Substitutions in a minibinder against a Helicobacter fennelliae FeoA-like protein

Target, the ferrous iron transporter FeoA-like domain-containing protein (possibly a single domain of it): MQTPNTKNTALITLDKCKKNHRYTIASIAIPNESLRERFISMGITKGADFTLLYTSLKNLTYSIQINCSQIALRKNEAKLINVVEKLCPNTIKSSHK

Starting binder, a 91-residue miniprotein: PPSYSAKKPSKKQYYDFFDLAAKYGFSTHIQQVGNIKTLEIVNVDGRDEDGNHYQIILEVERKGDNAIIRVLKVSPKKVDLAKRLVKILTQ

A model of the two together, with the target as the first chain:
């Protein structure tokens, strides 16, 4: 049976990222040119790597590190950014021997 | 521009700063000025519920355990928010 073209994916939005995990930006749902220009100026572009540093208790902000910049995004901005986690490809699933 | 002397802001003070800004619809971008590791621009940028664009720009210069915080730009309607944001970093 063919799987429909639905995504079986590790692709998530930035608002669902885990603190101190690393990610690569896969795509951005840019709603207008002004936001596009702002994201580009902050280094938020396809292929950029980042680490999630902080999120508040009420998920008001998502602070990320890209190169030498720290960017504090609001949740509605974080939802626009599709990312893939950068995992070690080590395949051992069992936690203990 | 108005300037404030304080102890170097902690990570917690910056996180509280980000949360207050976000509560009022602002995102924050902190960027090092050139190669100067002790000099950063804090750009607070956002839109209100009516879509109007506003900006608050601070400069934070670190000197040992202390810092000088300079207010480089404040949209006129956001002066009170800017004062609250600066207070977070200086207390």
């Amino acid at each position: 049976m063919q799987t429909p073209n639905t995504k079986n994916t590790a692709l998530i939005t930035l608002d669902k990222c885990k603190k101190n995990h690393r990610y690569t930006i896969a795509s951005i749902a840019i709603p207008n040119e002004s936001l596009r220009e702002r994201f580009i100026s902050m280094g938020i572009t396809k292929g950029a790597d980042f680490t999630l540093l902080y999120t508040s208790l009420k998920n008001l902000t998502y602070s990320i590190q890209i190169n030498c910049s720290q960017i504090a995004l609001r949740k509605n901005e974080a939802k626009l950014i599709n990312v893939v986690e950068k995992l070690c490809p080590n395949t051992i699933k069992s936690s203990h021997k | 521009p108005p300037s404030y002397s304080a102890k170097k802001p902690s990570k917690k003070q910056y996180y509280d700063f980000f949360d207050l800004a976000a509560k009022y619809g602002f995102s924050t971008h902190i960027q090092q000025v050139g190669n100067i590791k002790t000099l950063e621009i804090v750009n607070v940028d956002g839109r209100d519920e009516d879509g109007n664009h506003y900006q608050i720009i601070l400069e934070v210069e670190r000197k040992g355990d202390n810092a000088i915080i300079r207010v480089l730009k404040v949209s006129p309607k956001k002066v009170d928010l800017a004062k609250r944001l600066v207070k977070i970093l200086t207390q």

The site spanned target strands and neighbouring helices. The binder's second strand paired with the target's backbone at Gln70 and Ala72, its first helix lay across Tyr54, Thr61 and Ser63, and a loop reached Ser34 and Arg38. All structures and binding effects here were predicted by computation, not measured. Each round modified the baseline, the best design up to that point.

Round 1. Ala22Ile and Gly25Val altered the binder's first helix and following loop, where the alanine packed against target Arg74 and the glycine backbone hydrogen-bonded to it. Introducing the pair sharply decreased predicted affinity. No reliable complex emerged; either branched side chain may have crowded the arginine.

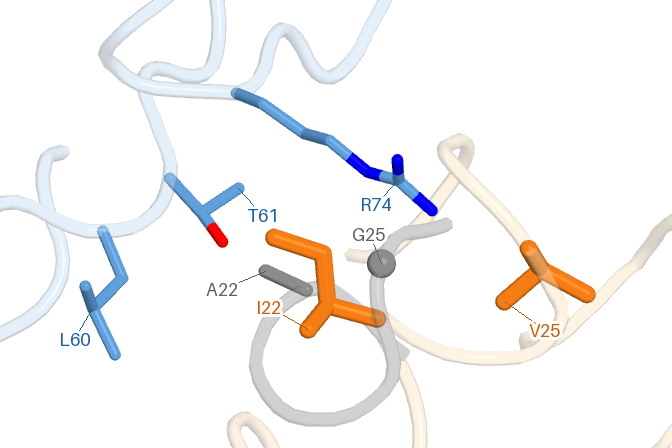
Ala22Ile and Gly25Val near target Thr61 and Arg74, with old side chains in gray, new ones in orange and target residues in blue. These views use one predicted model apiece and draw its polar contacts as dashes; the discussion ignores those that don't recur across predictions.

Round 2. His29Asn replaced a second-strand histidine that rested on target Met42 and Ile71. The substitution seemed to diminish modelled affinity. Asparagine kept Met42 but lost Ile71, and a new hydrogen bond from binder Gln31 to target Ser69 did not compensate. The small amide probably covered this nonpolar patch less well than the ring.

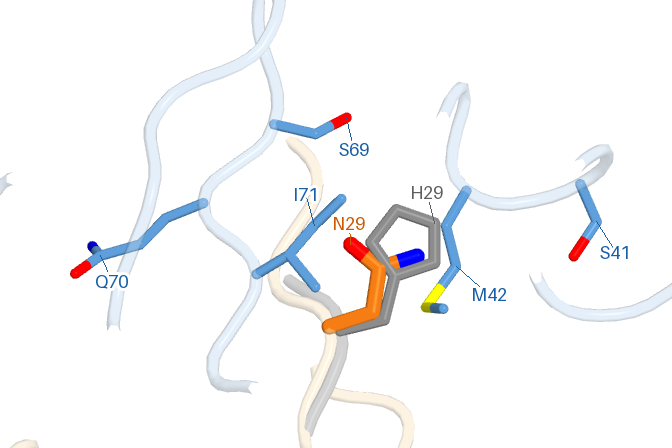
His29Asn beside target Met42, Ser69 and Ile71.

Round 3. Phe18Asn changed the helix residue that lay across target Thr61, Ser63, Gln70 and Ala72. Versus the baseline, the variant was predicted to be much the weaker binder. Its position on the target became uncertain, presumably because a short polar group could not replace a broad ring pressed against the strands.

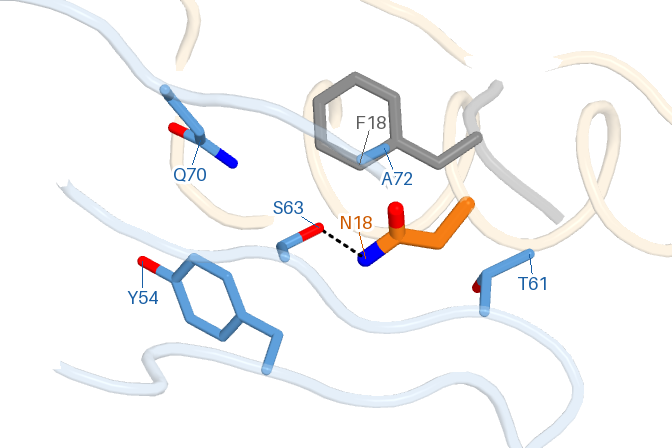
Phe18Asn with target Thr61, Ser63, Gln70 and Ala72.

Round 4. Ser27Thr added a methyl group to a second-strand residue that hydrogen-bonded to target Glu77. With threonine present, the binder's hold was expected to tighten, and this became the baseline. Thr27 kept that bond, added one to target Arg38 and packed against Met42 and Glu77, suggesting that the methyl supplied packing without displacing the hydroxyl.

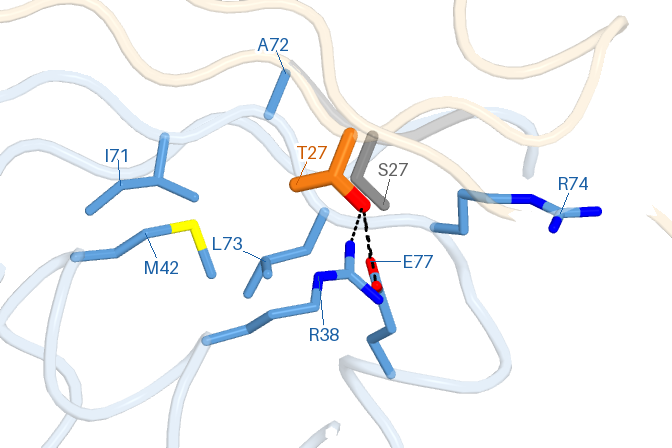
Ser27Thr among target Arg38, Met42 and Glu77.

Round 5. Thr28Ile came with Gly46Ala. Binder Thr28 paired through its backbone with target Ala72, while Gly46, in a loop, had no lasting contact. Following both substitutions, the binder was predicted to bind more tightly, and both were kept. Ile28 preserved the pairing and added side-chain packing on Ala72; Ala46 stayed off the target. Binder Ile30 now packed on target Gln70, and the backbones of binder Thr27 and Glu40 bonded to target Arg38, although binder His29 lost target Ile71. Isoleucine suits a strand and a nonpolar neighbour, but neither substitution was tested alone.

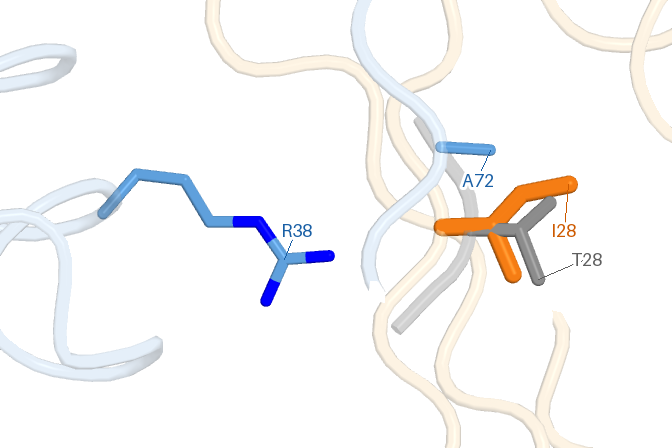
Thr28Ile with target Arg38 and Ala72.

Round 6. Tyr15Trp and Phe18Ile changed helix residues that packed, respectively, on target Tyr54 and on Thr61, Ser63 and Ala72. Introducing them greatly lowered computed affinity. The complex could not be modelled with confidence. Losing the phenylalanine ring would fit round 3, though the larger tryptophan may also have contributed.

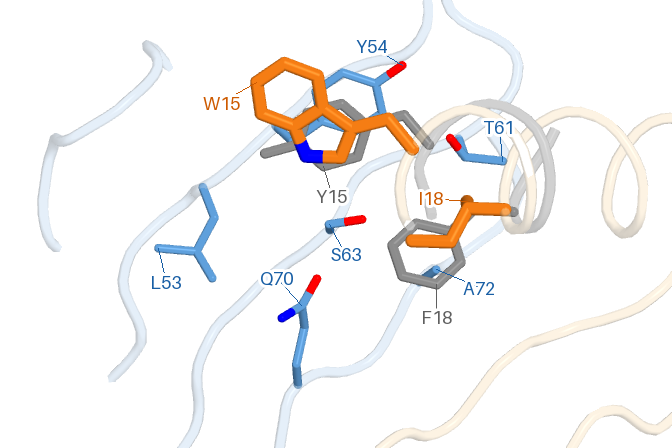
Tyr15Trp and Phe18Ile near target Tyr54, Thr61, Ser63 and Ala72.

Round 7. His29Leu removed a binder imidazole that now packed on target Met42 and hydrogen-bonded to Ser69. It appeared to diminish predicted affinity severely. No convincing pose remained. Taken with the asparagine result, this suggested that the position needed both a flat packing surface and polar atoms.

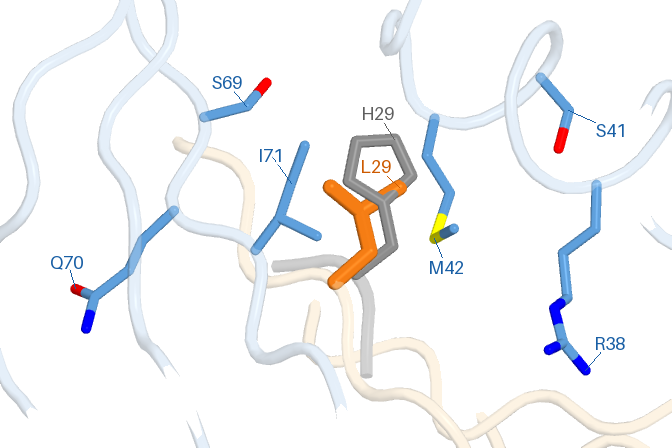
His29Leu beside target Met42, Ser69 and Ile71.

Round 8. Phe17Leu altered a helix residue with no steady target contact, and Thr27Ser restored the original serine where threonine had packed on target Met42 and Glu77 and bonded to Glu77 and Arg38. Against the baseline, this variant was predicted to be the stronger binder, and both changes were carried forward. Ser27 bonded to Arg38 through backbone and side chain, Leu17 stayed out of contact, and binder Val44 lost its packing on target Ser34 and Leu35. The contacts did not explain the gain, and the pairing left open whether serine itself now outperformed threonine.

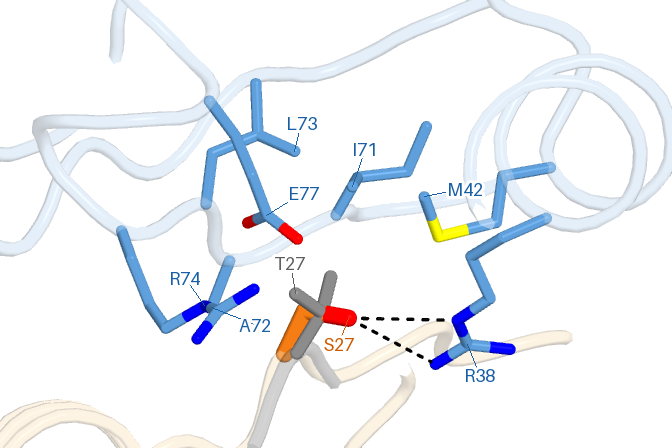
Thr27Ser among target Arg38, Met42 and Glu77.

Round 9. Asp19Glu lengthened a helix side chain that hydrogen-bonded to target Tyr54 and Thr61, while Asp45His removed a loop carboxylate now salt-bridged to target Arg74. With both present, the hold was expected to loosen greatly. The model gave no dependable arrangement. A misplaced carboxylate, the lost charge or both could have been responsible.

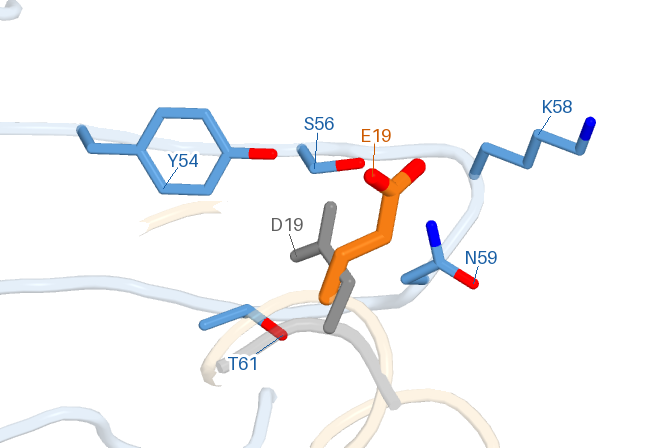
Asp19Glu near target Tyr54 and Thr61, laid onto the baseline's pose.

Round 10. Phe26Leu and Asp45Ser changed two binder loop residues, the first grazing target Arg74 and the second forming the salt bridge with it. Following these substitutions, predicted binding was far weaker. Docking was uncertain. Serine could not supply the charge, and the phenylalanine may have been supporting the binder's own loop.

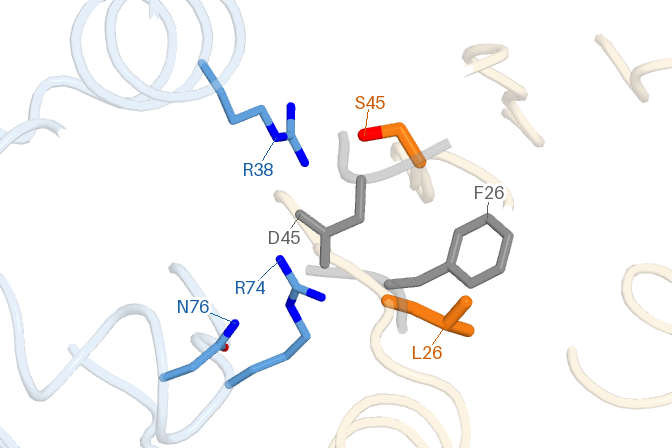
Phe26Leu and Asp45Ser near target Arg38 and Arg74, laid onto the baseline's pose.

Round 11. Phe18Ile was combined with Phe26Trp, exchanging the binder ring that covered target Thr61, Ser63, Gln70 and Ala72 and enlarging the one that brushed Arg74. Introducing the two decreased predicted affinity steeply. Ile18 reached only Ala72, and Trp26 still scarcely met Arg74. Binder Ser27 traded target Arg38 for Glu77, and binder Ala22 settled on target Thr61. Reduced coverage at position 18 was a likely cause, although it was not isolated.

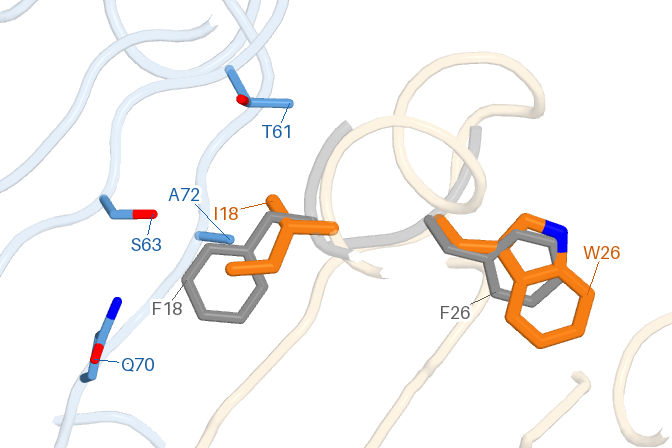
Phe18Ile and Phe26Trp with target Thr61, Ser63, Gln70 and Ala72.

Round 12. Gly25Leu put a side chain on the loop residue whose backbone bonded to target Arg74. This seemed to cut computed affinity drastically. No trustworthy pose was found. Glycine can adopt backbone angles that strain other residues, and the turn may have needed that freedom, or simply the space.

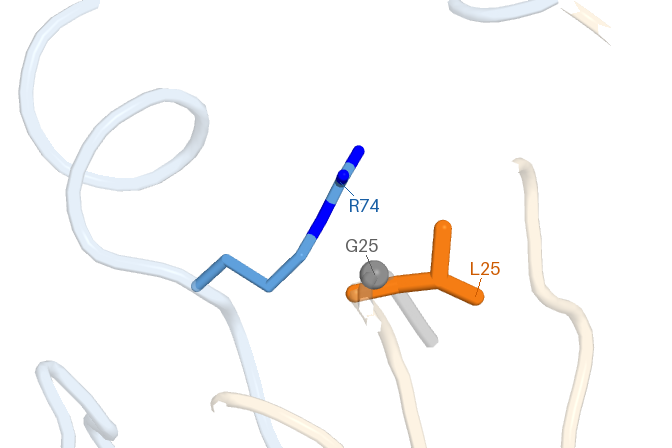
Gly25Leu beside target Arg74, laid onto the baseline's pose.

Round 13. Ser27Ala removed the hydroxyl from a binder residue bonded to target Arg38 by both side chain and backbone. Relative to the baseline, the variant was predicted to be a far weaker binder. Alanine made only glancing contact with target Arg38, Ala72 and Glu77. The hydroxyl shared by serine and threonine was probably what this charged patch required.

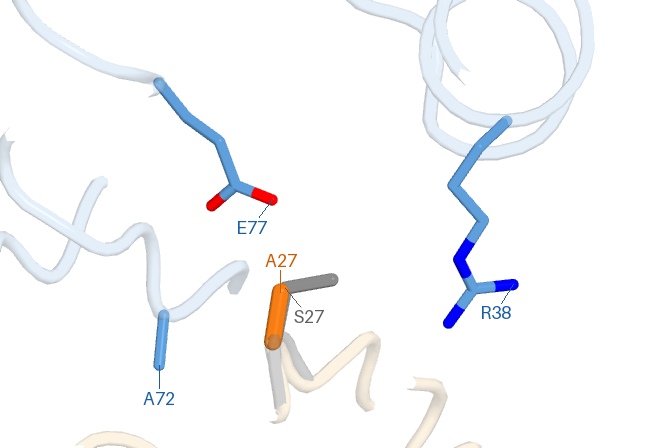
Ser27Ala among target Arg38, Ala72 and Glu77.

Round 14. Phe26Val accompanied Asp45Ser, again replacing the binder's light contact and salt bridge with target Arg74. With this pair in place, the modelled hold loosened markedly. The binder could not be placed reliably. As in round 10, loss of the ring could not be separated from loss of the charge.

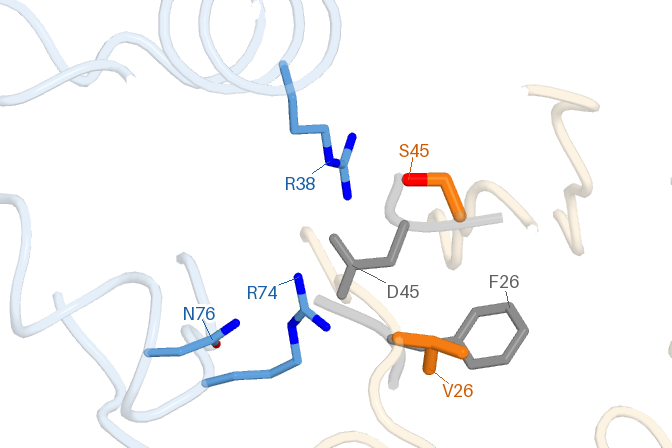
Phe26Val and Asp45Ser near target Arg38 and Arg74, laid onto the baseline's pose.

Round 15. Gly25Val and Phe26Leu altered adjacent loop residues, one backbone-bonded to target Arg74 and the other just reaching it. After these substitutions, the binder was expected to bind much less tightly. Its pose was unresolved. Given round 12, replacing the glycine may have been enough.

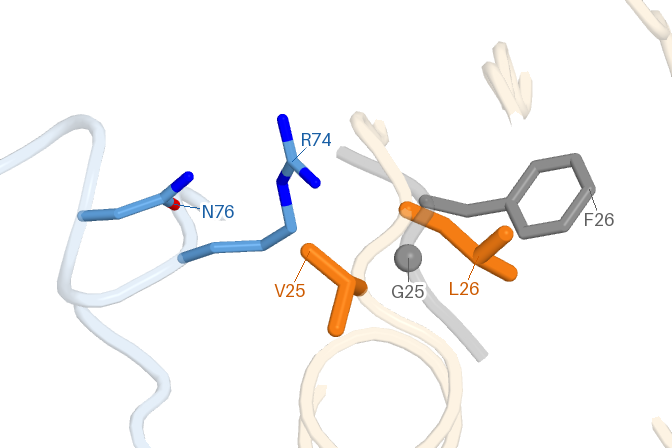
Gly25Val and Phe26Leu near target Arg74 and Asn76, laid onto the baseline's pose.

Round 16. Ala22Phe enlarged a helix residue that by now only brushed target Thr61 and Arg74. Introducing the ring greatly reduced predicted affinity. No credible complex resulted, suggesting that the light contact marked a narrow gap rather than a pocket to fill.

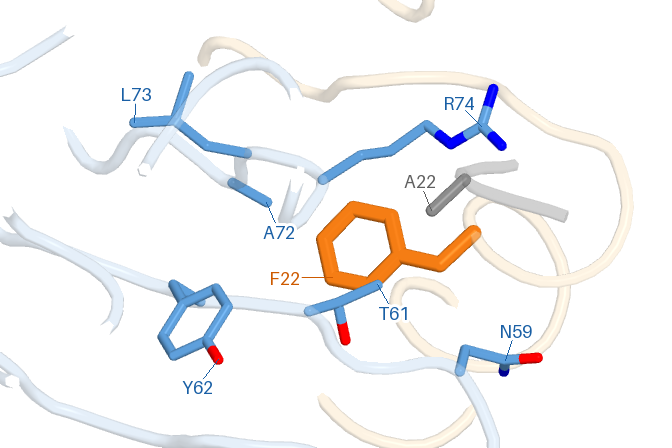
Ala22Phe among target Thr61, Ala72 and Arg74.

Round 17. His29Ile and Asp45Trp replaced the binder residues that packed on target Met42 and salt-bridged Arg74, respectively. The combination appeared to diminish modelled affinity sharply. The binding mode was left undefined. Isoleucine probably shared leucine's shortcomings at position 29, and tryptophan brought bulk without charge.

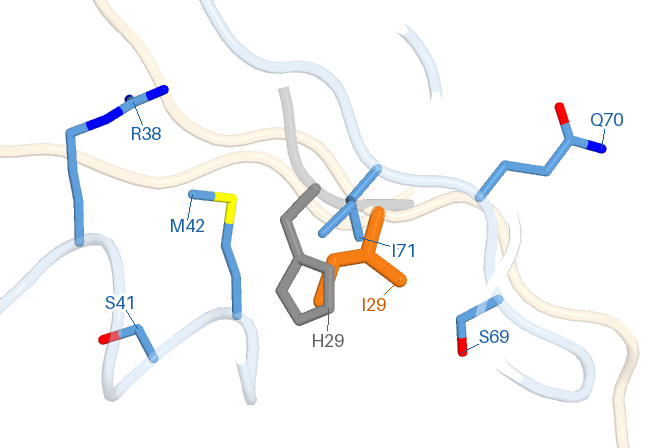
His29Ile beside target Met42, Ser69 and Ile71.

Round 18. Phe26His and Gln32His changed a loop residue that skimmed target Arg74 and a second-strand residue that skimmed Cys68. Compared with the baseline, the variant was predicted to bind far more weakly. No firm pose emerged, and such slight original contacts did not explain why.

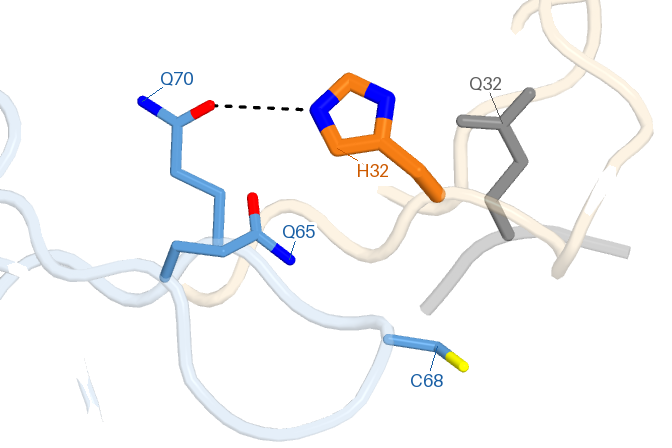
Gln32His near target Gln65, Cys68 and Gln70.

Round 19. Phe18Leu replaced the ring over target Thr61, Ser63, Gln70 and Ala72, and Val44Glu put a charge on a loop residue packed against target Arg38. With both present, the predicted hold loosened substantially. The complex was again uncertain. Glutamate might have complemented the arginine, but any benefit could have been masked by losing the ring or the valine's packing.

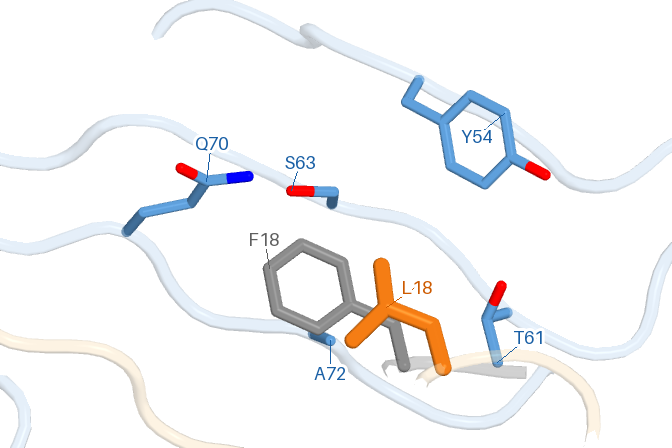
Phe18Leu with target Thr61, Ser63, Gln70 and Ala72.

The best design came from round 8. It differed from the start by Phe17Leu, Thr28Ile and Gly46Ala, had a confidently modelled interface and was predicted to bind far better.

Final binder: PPSYSAKKPSKKQYYDLFDLAAKYGFSIHIQQVGNIKTLEIVNVDARDEDGNHYQIILEVERKGDNAIIRVLKVSPKKVDLAKRLVKILTQ

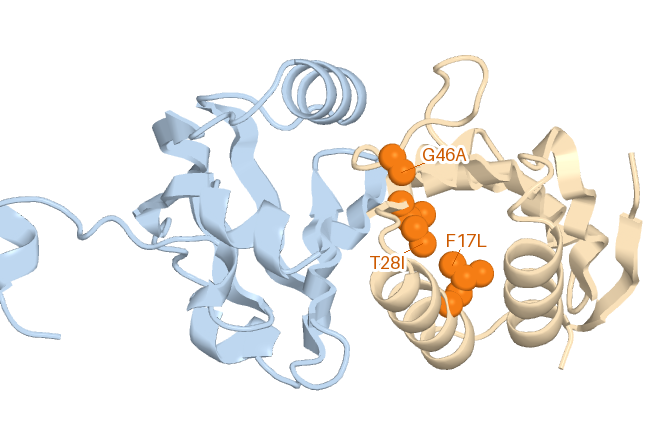
The whole final complex, with the target in pale blue, the binder in pale orange and side chains differing from the start as orange spheres.

For this target, the predictions favored a binder strand paired through positions 28 and 30 with target Ala72 and Gln70, with isoleucines adding packing. That strand did best with a small hydroxyl side chain at 27, by target Arg38 and Glu77, and histidine at 29 against target Met42. The helix favored phenylalanine at 18 across the target's strands and a small residue at 22, followed by glycine at 25 beside target Arg74.

Binder Tyr15 and Asp19 on target Tyr54, Asp45 on target Arg74, Val44 on target Arg38, and Phe26 were replaced only in pairs, so the case for keeping them was less direct. Binder Glu40 and Val42 also engaged target Arg38, and binder Arg47 and His53 bonded to target Ser34, but these went untested. The predictions argued most clearly against bulk at binder positions 22 and 25, removing the hydroxyl at 27, and giving up the rings at 18 and 29.